# Shaping a nanobody against a Paenibacillus VOC domain protein

The target was a VOC domain-containing protein from Paenibacillus.

Target sequence: MTGAKHGEIARRSGELKEPRLVIRVDDVEGMIERIMQSGGKIIKQRTEIAEIGMVYASFEDTEGNIVNIVGDM

Starting nanobody, numbered sequentially rather than by an antibody scheme: QVQLVESGGGLVQAGGSLRLSCAASGRTFSLGTMGWFRQAPGKERESVAAIYLSDGDTHYADSVKGRFTISRDNSKNTVYLQMNSLKPEDTAVYYCAAAPMEVTTFEELYAYWGQGTQVTVSS

Predicted structure:
Amino acid sequence: MTGAKHGEIARRSGELKEPRLVIRVDDVEGMIERIMQSGGKIIKQRTEIAEIGMVYASFEDTEGNIVNIVGDM
Amino acid sequence: QVQLVESGGGLVQAGGSLRLSCAASGRTFSLGTMGWFRQAPGKERESVAAIYLSDGDTHYADSVKGRFTISRDNSKNTVYLQMNSLKPEDTAVYYCAAAPMEVTTFEELYAYWGQGTQVTVSS
């Protein structure tokens, strides 16, 4: 059973501005599918980061912004 | 796996300069980030500067803009933090860190960390 969960905008560190959006989601695979169906362009396929127990992907939205999707493994 | 080794820390008078180095070995990231964080006594660790390894784009905390410069050398696995016009409030342990994605401030996404190098700026 898979279900979409809302994404979450990670909080930006105080003085340093984050140049690319990072969205934390419960289901990275499902979010990737929705992005592709909505016309987003996948830049980085699902990649596991075993050292910190996370998975991520990157896409370019329809306005050209780079967005990172991250979740727990 | 990636190993990060910092060097270049030390004691310097206010107004002085230091250059920190971070040598990375092991796997590298074609779209990754290397960055510097610092933790001053009694404070939370904070992002200082980051460089994207794909295109060399750089980002800085407001408190260090115009004074610090992050760069990488042509051998591709070493980054530097040139710290000019140092102030006592720059005193901290400085950490090199690497992330597999293009990120600047989200410390939890940096998977690899060095042991840190002390920078002390005397008045």

Every structure and binding effect described here was computed, and none was measured.

## CDR3 and the target's strands

With isoleucine in place of the binder's Phe106 and serine in place of Tyr112, both in CDR3, the nanobody was predicted to bind about equally well. Neither it nor the starting design settled into a reliable position on the target, so there were no contacts to compare. The starting sequence remained the working design.

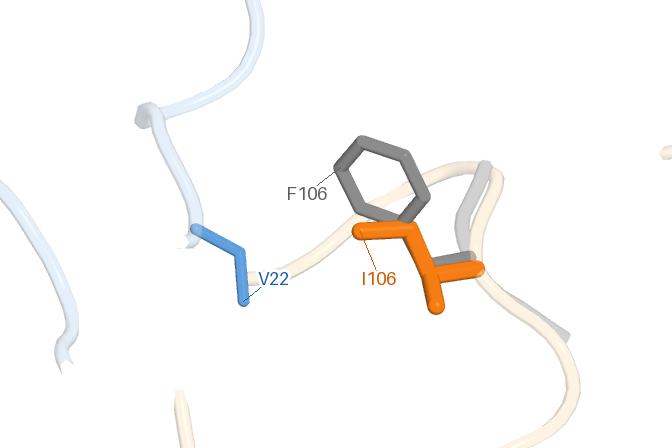
Isoleucine in place of Phe106 near the target's Val22, with the old binder laid onto the new pose (old side chain gray, new one orange, target residues blue). Throughout, dashed lines are the polar contacts of just the one model drawn; the description keeps to bonds found in a majority of the models.

Leucine in place of Met101 and tyrosine in place of Glu108, also in CDR3, improved the predicted affinity. A defined complex appeared, with Leu101 against the target's Tyr56 and Asn68, and Tyr108 against its Arg24 and Met54. A compact hydrophobic side chain and a broad ring plausibly suited these strand residues, though their contributions could not be separated. This became the working design.

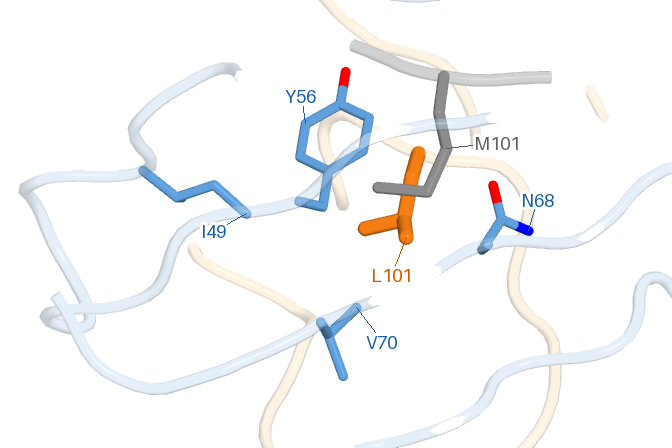
Leucine in place of Met101, with the target's Ile49, Tyr56, Asn68 and Val70.

The variant with phenylalanine in place of Asp55 (CDR2) and leucine in place of Val103 (CDR3) was modelled as a poorer binder. Asp55 had only grazed the target's Arg20, and Val103 its Val22, yet the complex became uncertain. Removing a negative charge near an arginine or adding bulk could have been responsible. Both substitutions were dropped.

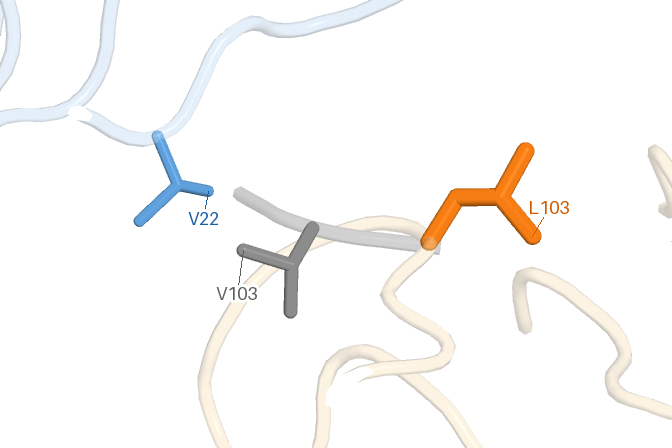
Leucine in place of Val103, beside the target's Val22.

Isoleucine in place of Tyr112 looked like a downgrade in silico and was discarded. The tyrosine had rested against the target's Glu51 and hydrogen-bonded to it. Isoleucine offers neither a flat ring nor a hydrogen-bonding side chain, which may explain why the variant had no dependable binding position.

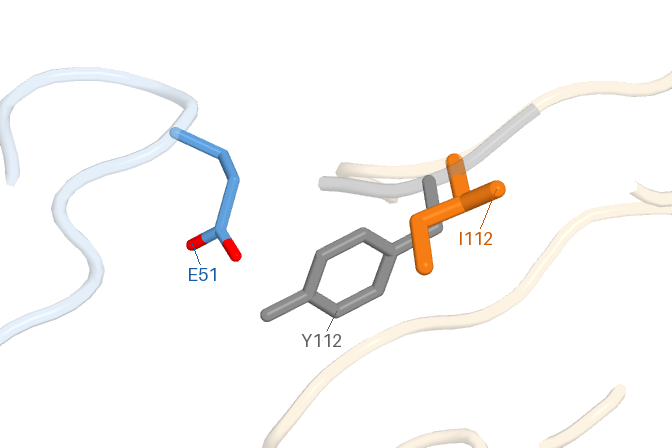
Isoleucine in place of Tyr112, beside the target's Glu51.

When isoleucine stood in place of Leu109 in CDR3, the binder was expected to bind far worse. Leu109 had nestled against the target's Val70, and the variant could no longer be placed with confidence. The two side chains are isomers, but isoleucine branches closer to the backbone, so shape probably mattered as well as hydrophobicity. Leucine stayed.

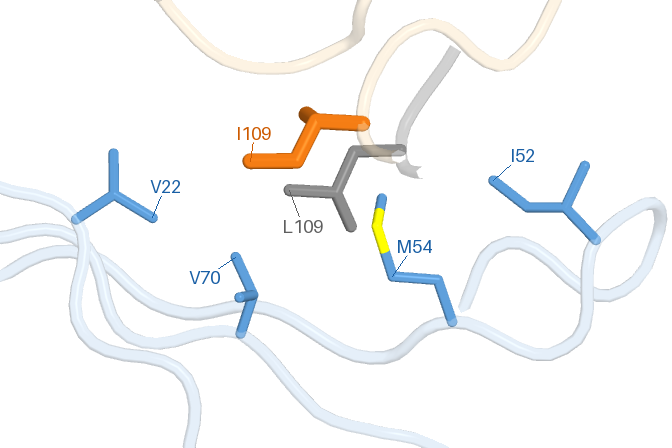
Isoleucine in place of Leu109, with the target's Val22, Ile52, Met54 and Val70.

Glutamine in place of Asp57 (CDR2) and proline in place of Tyr110 (CDR3) weakened the computed affinity. Asp57 had held no lasting contact and Tyr110 had merely brushed the target's Ile52, so lost contacts did little to explain why the complex became ill-defined. Neither substitution was kept.

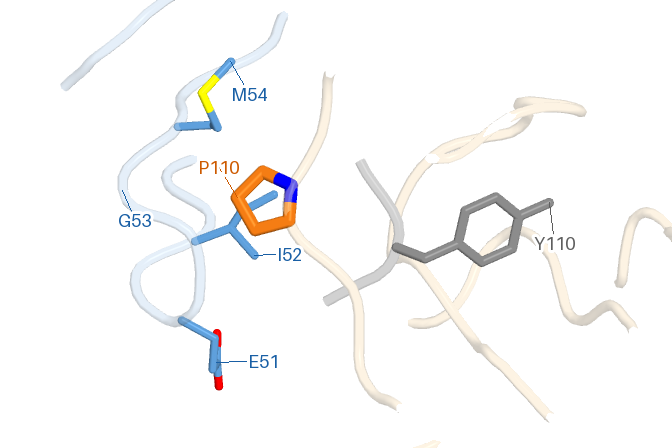
Proline in place of Tyr110, with the variant laid onto the earlier design's pose near the target's Glu51, Ile52, Gly53 and Met54.

## Along the length of CDR3

For valine in place of Pro100 together with glutamate in place of Phe106, the predicted verdict was an improved binder. Valine lay against the target's Ile49 and Tyr56, as proline had. Phe106 had touched the target's Glu8 and Val22, while glutamate kept only Val22.

The binder also shifted, and its Asp57 gained a salt bridge to the target's Arg20. Freeing the backbone from proline's ring or shedding a bulky phenylalanine might have allowed that adjustment. The pair joined the working design.

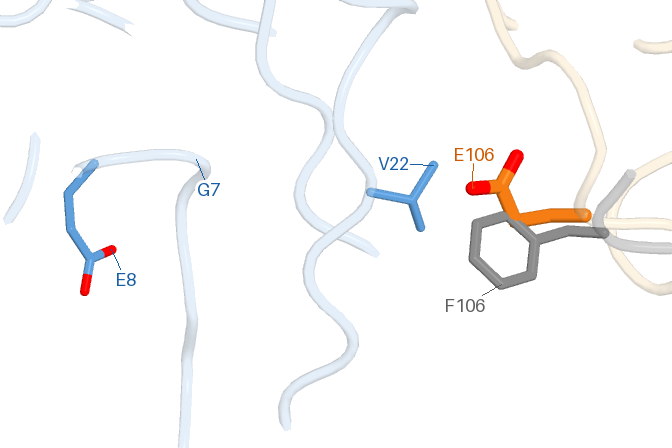
Glutamate in place of Phe106, with the target's Gly7, Glu8 and Val22.

Proline in place of Tyr110, this time alone, looked like a large downgrade in the model and was rejected. The tyrosine's contact with the target's Ile52 was still marginal, yet replacing it again left no reliable complex. Proline restricts the backbone and lacks an amide hydrogen, so it may have distorted the stretch carrying the binder's Tyr108, Leu109 and Tyr112.

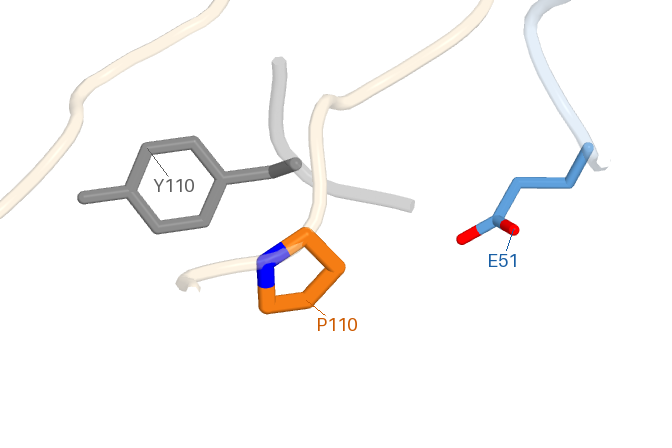
Proline in place of Tyr110, near the target's Glu51.

Given leucine in place of Tyr108 and phenylalanine in place of Tyr112, the nanobody was predicted to bind far worse. The first removed the ring that had covered the target's Arg24 and Met54, and the second removed the hydroxyl available to its Glu51. No convincing arrangement remained, and either loss could have been the main cause. Both tyrosines stayed.

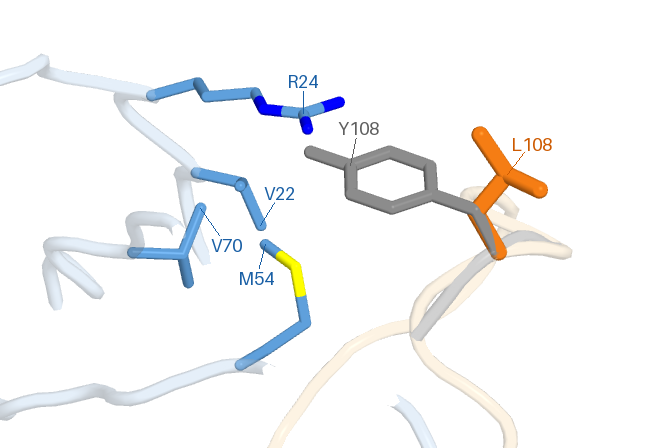
Leucine in place of Tyr108, with the variant laid onto the earlier design's pose beside the target's Val22, Arg24, Met54 and Val70.

## CDR2 and the target's loop around Arg20

Arginine in place of Tyr52 in CDR2 sharply weakened the predicted affinity. The tyrosine had lain against the target's Arg20, whereas the variant found no dependable position. Swapping an aromatic partner for a second positive charge probably brought repulsion, so the working design kept its tyrosine.

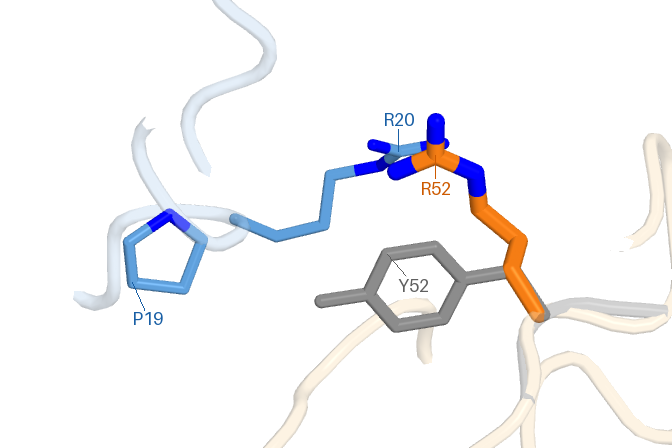
Arginine in place of Tyr52, with the variant laid onto the earlier design's pose by the target's Pro19 and Arg20.

The variant carrying phenylalanine in place of His59, further along CDR2, was modelled as a better binder. Histidine had made no steady contact, but phenylalanine settled onto the target's Glu18 and Pro19. Aromatic rings pack well against proline, and this gain apparently outweighed the loss of salt bridges from the binder's Asp55 and Asp57 to the target's Arg20. Phe59 was carried forward.

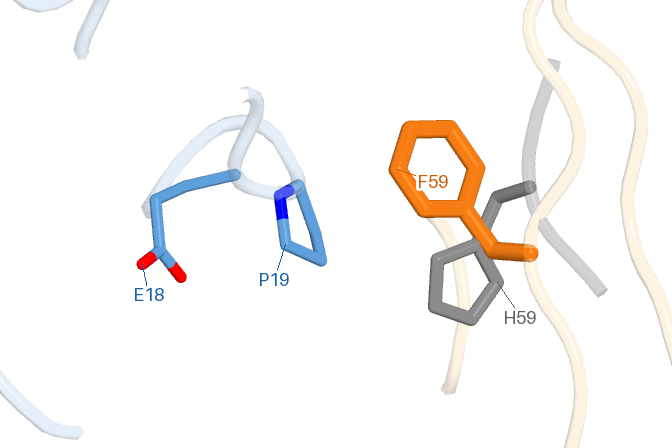
Phenylalanine in place of His59, with the target's Glu18 and Pro19.

Glutamate in place of Asp55 and tryptophan in place of Thr104 (CDR3) looked like a large upgrade in silico. Asp55 had been left without a stable partner, while the longer glutamate reached the target's Lys17 and formed a salt bridge. Tryptophan kept threonine's contact with the target's Pro19 but offered a much broader surface. Neither was tested alone, and both entered the working design.

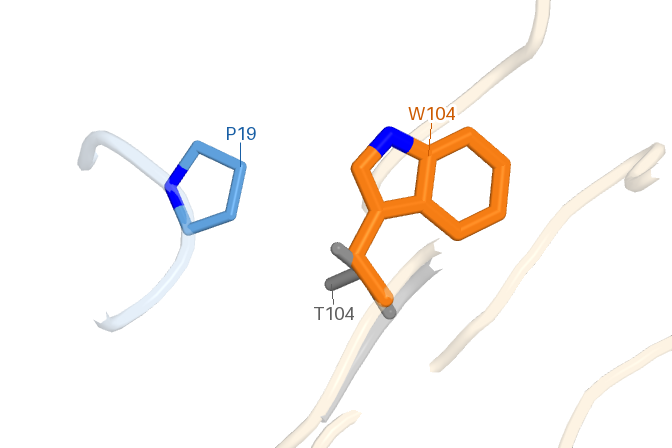
Tryptophan in place of Thr104, beside the target's Pro19.

## CDR3 and the neighbouring loops

With arginine in place of both Tyr108 and Tyr112, the binder was expected to bind worse. Arg112 traded tyrosine's hydrogen bond and packing for a salt bridge to the target's Glu51. Arg108, however, gave up the packing on the target's Arg24 and Met54 and brought a like charge close to Arg24, a plausible source of the setback.

The binder's Val100 and Leu109 picked up contacts with the target's Tyr56 and Met54, respectively, while its Glu55 lost the bridge to Lys17. The variant was set aside.

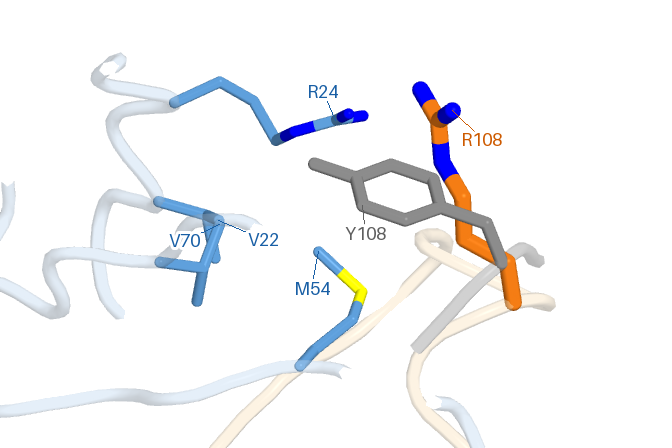
Arginine in place of Tyr108, with the target's Val22, Arg24, Met54 and Val70.

Proline in place of Glu107 in CDR3 lowered the computed affinity and was not adopted. Neither residue held a steady contact with the target, so the contacts offered no explanation. An indirect effect on the loop's shape was one possibility.

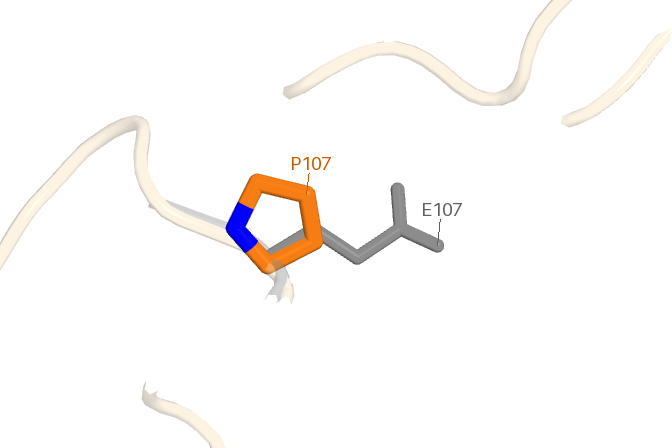
Proline in place of Glu107, with no target residue close enough to draw.

For alanine in place of Gly32 (CDR1) combined with proline in place of Glu107, the modelled verdict was an equivalent binder. Neither position engaged the target before or after. Elsewhere, the binder's Tyr52 and Asp57 gained contacts with the target's Leu16, while Glu55 lost its bridge to the target's Lys17 and Glu102 stopped packing against Arg20. Alanine may have indirectly offset the proline's cost, but the working design stayed unchanged.

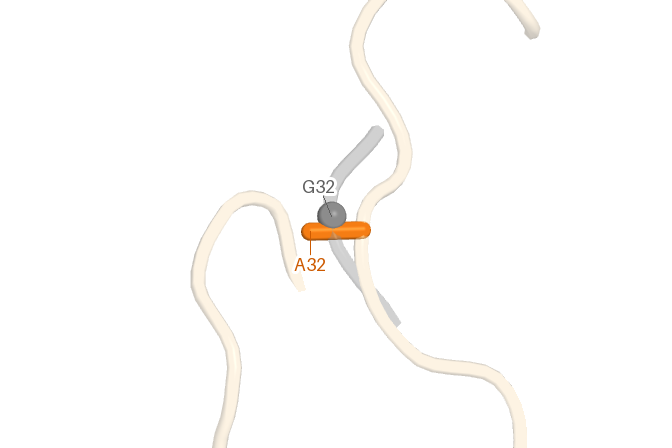
Alanine in place of Gly32, with no target residue within drawing range.

Aspartate in place of Glu106 looked like a wash in the model, and glutamate was retained. The shorter side chain still touched the target's Val22. The binder again lost Glu55's bridge to the target's Lys17 and Glu102's packing on its Arg20, which suggested that neither contact was essential.

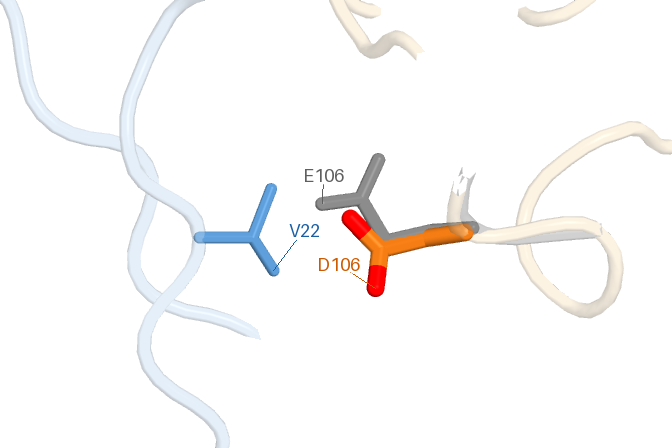
Aspartate in place of Glu106, beside the target's Val22.

When aspartate stood in place of Phe59 and histidine in place of Glu102 (CDR3), the nanobody was predicted to bind far worse. Aspartate gave up the ring's contacts with the target's Glu18 and Pro19. Histidine touched and hydrogen-bonded to the target's Arg20, but lacked glutamate's salt bridge there and its backbone hydrogen bond to the target's Asn68.

The binder shifted, also losing Tyr52's hydrogen bond to the target's Arg20 backbone, Glu55's bridge to Lys17 and Trp104's contact with Pro19. Either substitution could have loosened the hold on this loop, and both were rejected.

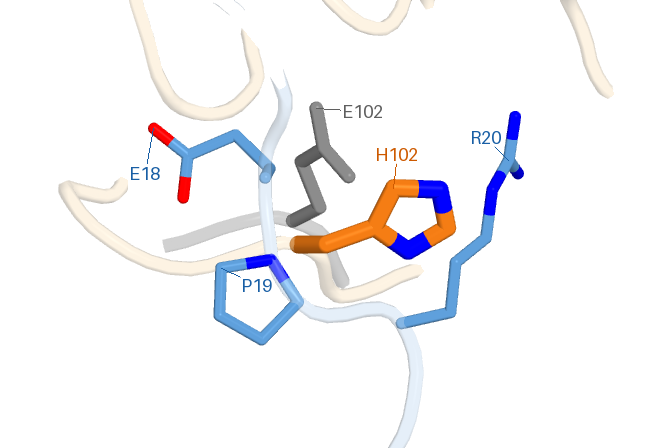
Histidine in place of Glu102, with the old binder laid onto the new pose near the target's Glu18, Pro19 and Arg20.

## What this target wants from a binder

The best design carried Glu55, Phe59, Val100, Leu101, Trp104, Glu106 and Tyr108. It had a confidently modelled interface and was predicted to bind far better than the starting nanobody.

Its sequence: QVQLVESGGGLVQAGGSLRLSCAASGRTFSLGTMGWFRQAPGKERESVAAIYLSEGDTFYADSVKGRFTISRDNSKNTVYLQMNSLKPEDTAVYYCAAAVLEVWTEEYLYAYWGQGTQVTVSS

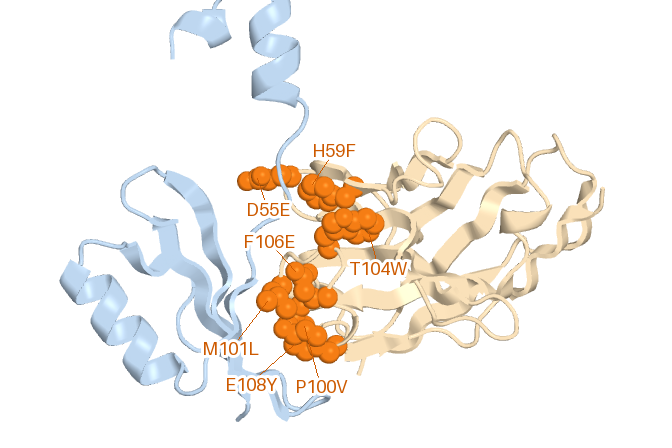
The whole final complex, with the target pale blue, the binder pale orange and side chains that differ from the start as orange spheres.

Around the target's Lys17–Arg20 loop, the predictions favored aromatic rings supported by acidic side chains. The binder's Phe59 and Trp104 met Pro19, Tyr52 packed on Arg20 and hydrogen-bonded to its backbone, and Glu102 supplied Arg20 with an opposite charge. Glu55's bridge to Lys17 appeared more dispensable.

Across the target's strands, they favored well-fitting hydrophobic side chains: the binder's Val100 on Ile49, Leu101 on Tyr56 and Asn68, Leu109 on Val22 and Val70, and Tyr108 on Arg24 and Met54. Binder position 106 accepted either acidic residue, while at 112 they favored a tyrosine hydrogen-bonding to the target's Glu51.

The predictions argued against positive charges facing the target's Arg20 or Arg24, isoleucine at binder positions 109 or 112, and proline at 110 or, on its own, at 107. Even positions with little or no target contact could not be changed freely.